Biochemist: What surface does this minibinder cover on the L,D-transpeptidase from Chlorobaculum parvum?

The target is: MFVSNLTSCPVFGEWLKKYPFVILDKKSARMYVFTSEGVPVGGAPALLGMSVGDILPAGIAGKPLSKIPPKDRITQAGRFFARKGYDNHDKVVLWVDFATRLAIHEVINVPGQRHPQRLETTTTKDNRISWGCINVPIAFFHSTLMGTLSSGKGYVYILPEVLPVADFFGFNSSKVIEYMQKE

The starting binder is: GKSLEEQFRDDLEEIAEAAKTSPNPEEYLEILAQMLADLKAAKDPDAGFKMSEKNLKLILQAAKEVLAEIRAQ

Structural biologist: Its second and third helices, with their connecting loop, cover a patch of strands and loops. There the target presents the aromatic rings of Tyr19, Phe81, Tyr86, Phe98 and Tyr155 among the positive charges of Arg79, Arg83 and Lys153. All structures and outcomes here are computed predictions, untested by experiment.

Biochemist: With the starting binder as the reference, what does I31M do?

Structural biologist: Ile31, in helix 2, rests against the target's Tyr19, Phe81 and Tyr155. Predicted affinity falls sharply. The mutant has no reliable placement, but flexible methionine may fit those rings less well than branched isoleucine.

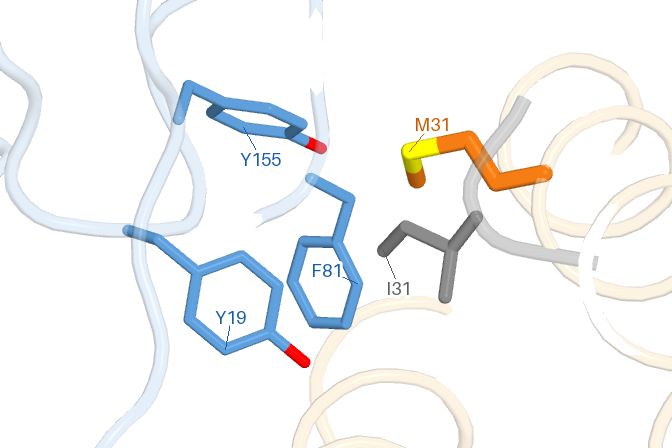
I31M overlaid on the reference pose, with the old side chain gray, the new one orange, and target Tyr19, Phe81 and Tyr155 blue. Only one of the repeated predictions is pictured each time, with dashes for its possible hydrogen bonds; the text goes by what most predictions agree on, which may be fewer bonds.

Biochemist: What about E27M, L58T and E65I together?

Structural biologist: Glu27 touches target Lys18 and hydrogen-bonds to Tyr155. In helix 3, Leu58 covers target Gly85 and Tyr86, while Glu65 forms a salt bridge with Lys153. The predicted effect is strongly negative. New contacts are uncertain, though losing two polar partnerships could contribute.

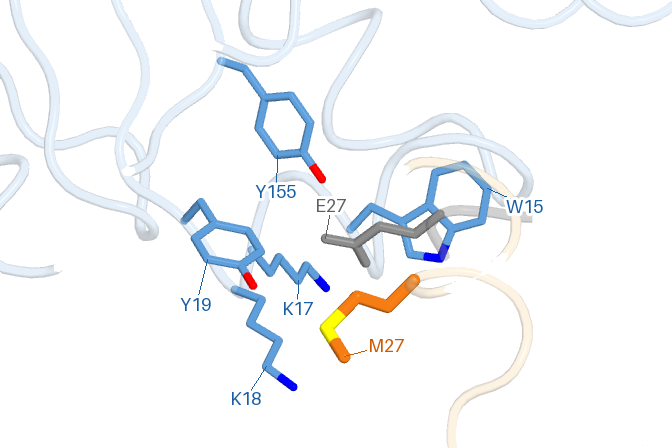
E27M beside target Lys18, Tyr19 and Tyr155.

Biochemist: And I31V?

Structural biologist: This shortens the isoleucine lying on the target's aromatic cluster. Computed binding goes down. No dependable arrangement emerges; valine keeps the branch but perhaps lacks the reach.

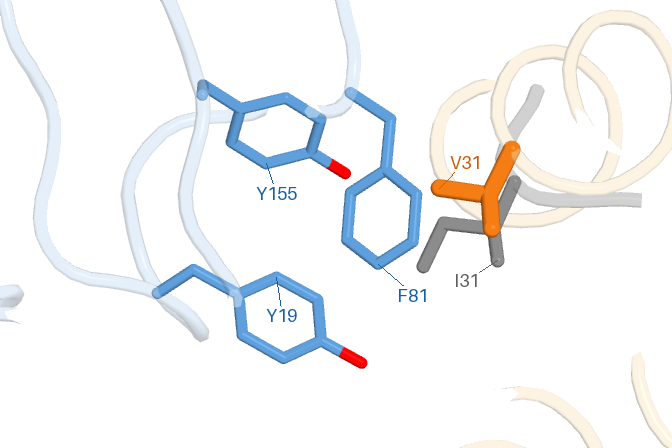
I31V with target Tyr19, Phe81 and Tyr155.

Biochemist: How does D38Y fare?

Structural biologist: Asp38, in helix 2, pairs with target Arg83 and touches Phe98, close to the like-charged Asp97. The mutant is a much poorer predicted binder. Its position is unresolved, but losing the salt bridge and adding bulk probably outweigh any relief from repulsion.

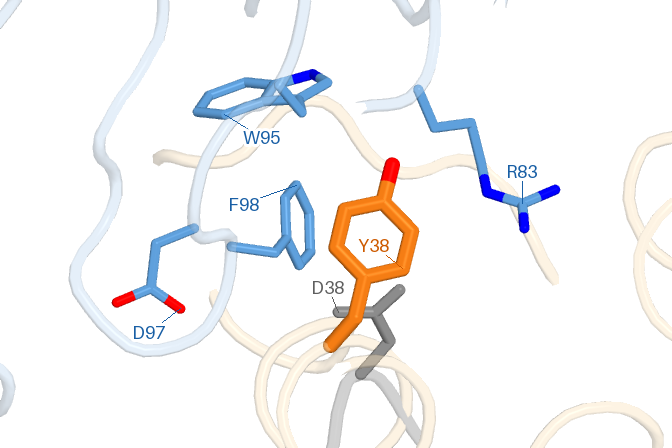
D38Y near target Arg83, Asp97 and Phe98.

Biochemist: What happens with I31L?

Structural biologist: The side chain facing target Tyr19, Phe81 and Tyr155 keeps its size but moves its branch. Predicted affinity falls, with no trustworthy geometry. Taken with methionine and valine, this suggests that isoleucine's particular shape matters.

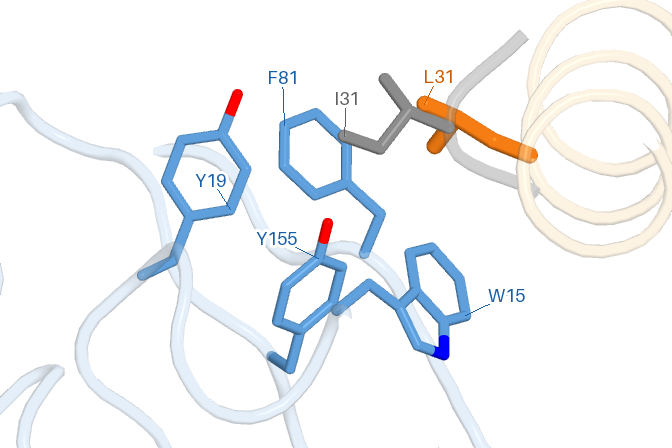
I31L among target Trp15, Tyr19, Phe81 and Tyr155.

Biochemist: Take Q34I, K54L and E65W.

Structural biologist: Gln34, in helix 2, touches target Phe81. Lys54, in helix 3, lies against target Tyr86 and pairs with Asp90, as Glu65 does with Lys153. Computed binding drops steeply. Replacement contacts are unclear, but hydrophobic residues cannot maintain either salt bridge, a plausible cost.

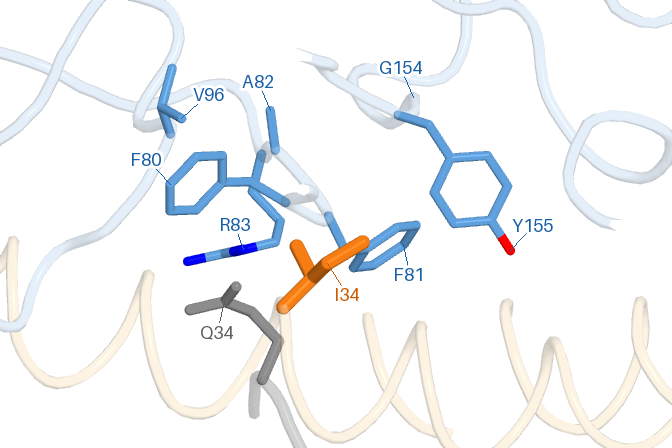
Q34I overlaid on the reference pose, near target Phe81, Arg83 and Val96.

Biochemist: And E30K, K54Y and E65Q?

Structural biologist: The original residues form salt bridges with target Arg79, Asp90 and Lys153, respectively. There is a large negative predicted effect. The complex is poorly defined, possibly because all three pairings go and the binder's Lys30 would face a positive charge.

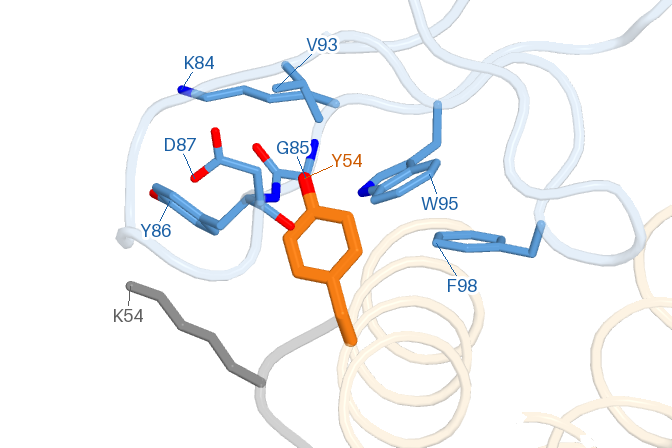
K54Y overlaid on the reference pose, near target Tyr86 and Trp95.

Biochemist: What does A41V do?

Structural biologist: Ala41, in helix 2, meets target Ala99. The mutant is a poorer predicted binder and cannot be placed reliably. Valine's extra bulk may be awkward in this version of the interface.

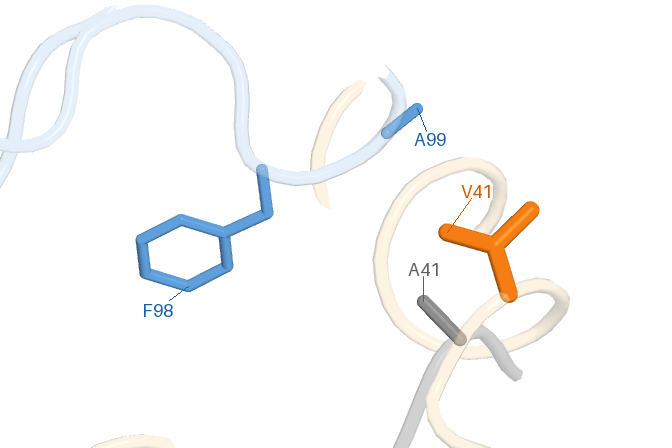
A41V beside target Phe98 and Ala99.

Biochemist: How about E30K with Q34E?

Structural biologist: Glu30 pairs with target Arg79, and Gln34 leans on Phe81. Computed binding goes down. The arrangement is uncertain; repulsion from that arginine or a new charge beside the ring could be responsible.

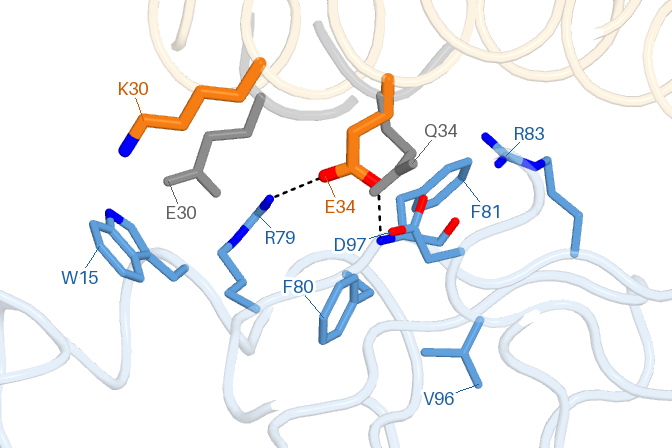
Q34E and E30K with target Arg79, Phe81 and Arg83.

Biochemist: And E27Q with D38L?

Structural biologist: Glu27 hydrogen-bonds to target Tyr155, and Asp38 pairs with Arg83. Predicted affinity falls a long way. No credible contacts emerge, but removing two acids probably suits this positively charged surface badly.

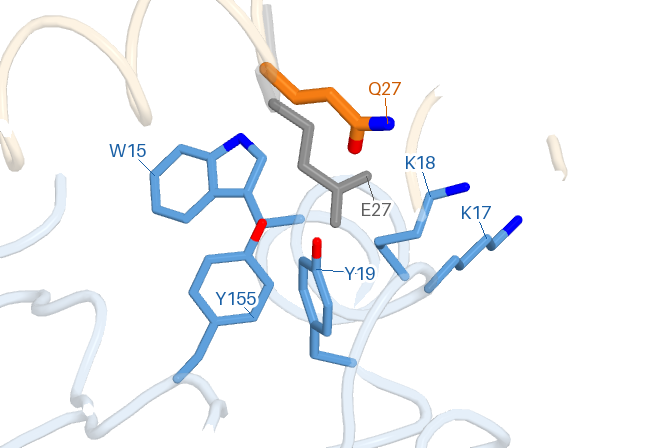
E27Q overlaid on the reference pose, near target Lys18 and Tyr155.

Biochemist: What about P25K?

Structural biologist: Pro25, in helix 2, makes no consistent contact with the target. The predicted effect is positive, and this mutant becomes the reference. Lys25 makes none either, although binder Glu27 now touches target Trp15, and binder Val66 reaches target Phe81. Replacing proline may adjust the helix, but direct contacts don't explain the gain.

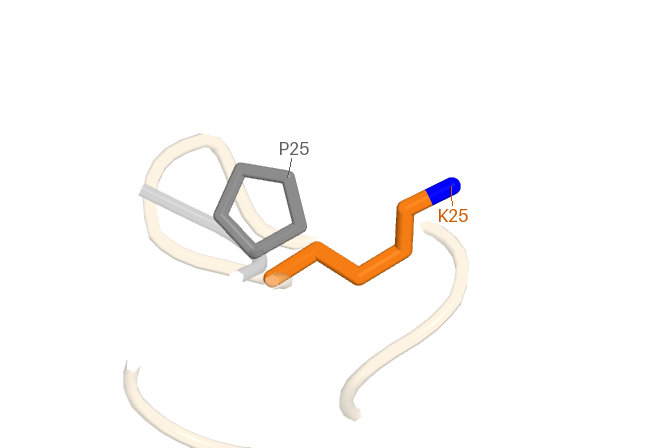
P25K, with no target residue close enough to draw.

Biochemist: On that background, what do E30Q and N55W do?

Structural biologist: Glu30 pairs with target Arg79, while Asn55, in helix 3, touches target Phe98. Predicted affinity falls. Without a reliable placement, the lost charge and tryptophan's bulk both remain possible causes.

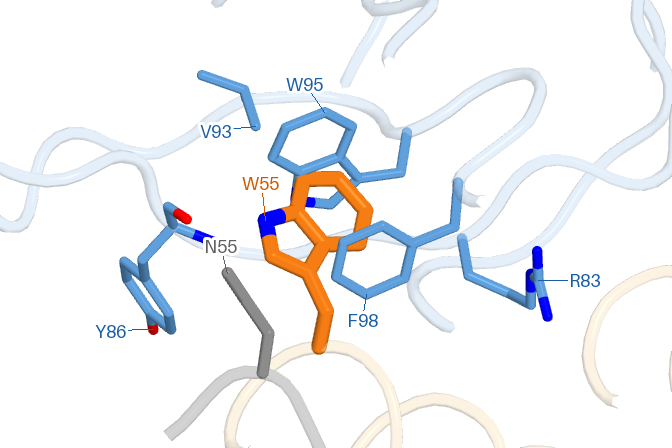
N55W overlaid on the reference pose, near target Tyr86, Trp95 and Phe98.

Biochemist: And Q34S with I59F?

Structural biologist: In the reference, Gln34 touches target Phe80 and Phe81 and hydrogen-bonds to the backbone of Phe81 and Val96. Ile59, in helix 3, touches target Phe98. Computed binding goes up greatly, making this the reference. Ser34 hydrogen-bonds to target Arg83, while Phe59 nestles against Arg83, Trp95 and Phe98. Binder Ala41 gains contact with target Phe98, Asp38 no longer sits near target Asp97, and Val66 leaves target Phe81. A small polar residue and a broad ring may complement each other around the arginine, though neither can be credited alone.

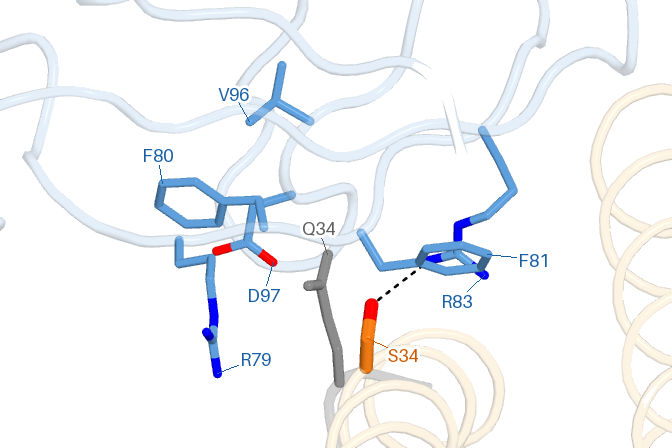
Q34S with target Phe80, Phe81, Arg83 and Val96.

Biochemist: How does M35Y fare?

Structural biologist: Met35, in helix 2, now only grazes target Arg83. The mutant is a far poorer predicted binder. Its contacts are unresolved; there may be too little room for a rigid ring.

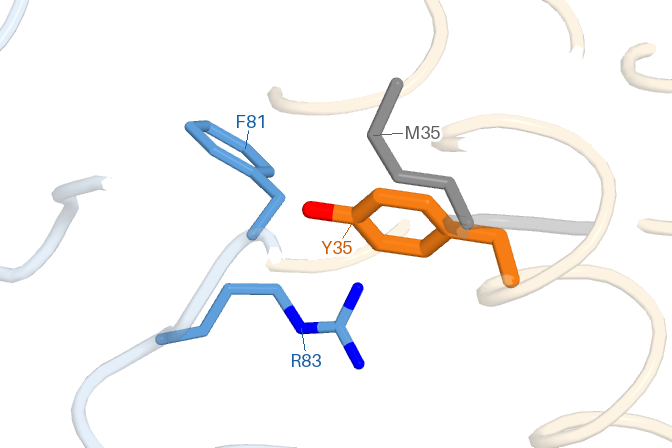
M35Y beside target Phe81 and Arg83.

Biochemist: What about A37L with E65Y?

Structural biologist: Ala37, in helix 2, brushes target Ala99, and Glu65 pairs with target Lys153. Computed binding falls markedly, leaving no well-defined complex. Every mutant replacing Glu65 loses ground, suggesting that its salt bridge matters, but each carries other substitutions too.

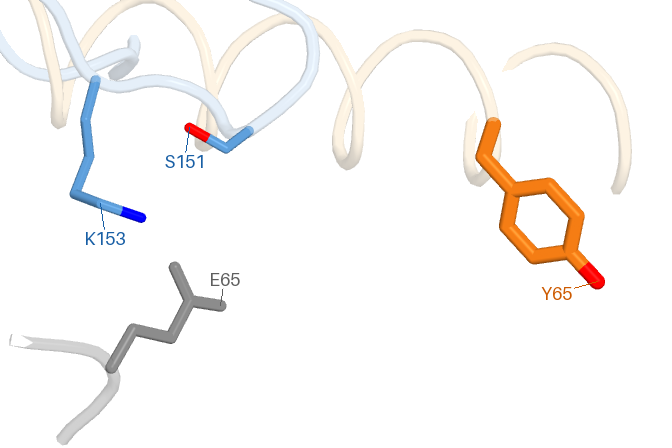
E65Y overlaid on the reference pose, near target Ser151 and Lys153.

Biochemist: And A41V, S52T and L58S?

Structural biologist: Ala41 touches target Phe98 and Ala99, Ser52 in the binder's loop has no persistent target partner, and Leu58 covers target Gly85 and Tyr86. Predicted affinity rises, and all three are kept. Val41 retains alanine's partners, Thr52 still has none, and Ser58 hydrogen-bonds to the backbone of target Lys84. That bond may help. Since A41V alone is unfavorable in the starting binder, either its surroundings now accommodate it or its companions outweigh its cost.

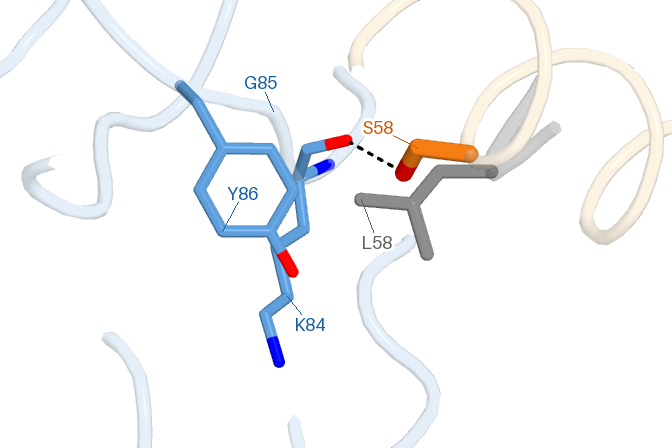
L58S with target Lys84, Gly85 and Tyr86.

Biochemist: Which design is best overall?

Structural biologist: That one, a far better predicted binder than the start, carrying P25K, Q34S, A41V, S52T, L58S and I59F: GKSLEEQFRDDLEEIAEAAKTSPNKEEYLEILASMLADLKVAKDPDAGFKMTEKNLKSFLQAAKEVLAEIRAQ

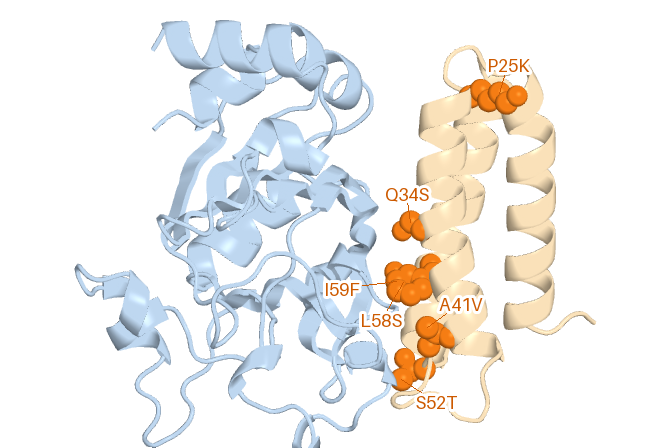
The final complex, with the target pale blue, the binder pale orange and the substituted side chains as orange spheres.

Biochemist: So what does this target want from a binder?

Structural biologist: The predictions favor two hydrophobic anchors: Ile31 against target Tyr19 and Phe81, and Phe59 against target Arg83, Trp95 and Phe98, with binder Val41, Phe49 and Met51 also surrounding that last ring. They favor keeping acids at binder positions 30, 38 and 65, facing target Arg79, Arg83 and Lys153, along with Glu27 for target Tyr155 and Lys54 for target Asp90. Small hydrogen-bonding residues appear to suit positions 34 and 58, although the evidence for these, for Phe59 and for most of the charges comes from combined substitutions. They disfavor reshaping Ile31, putting tyrosine at 35 or 38, and trading salt bridges for hydrophobic bulk.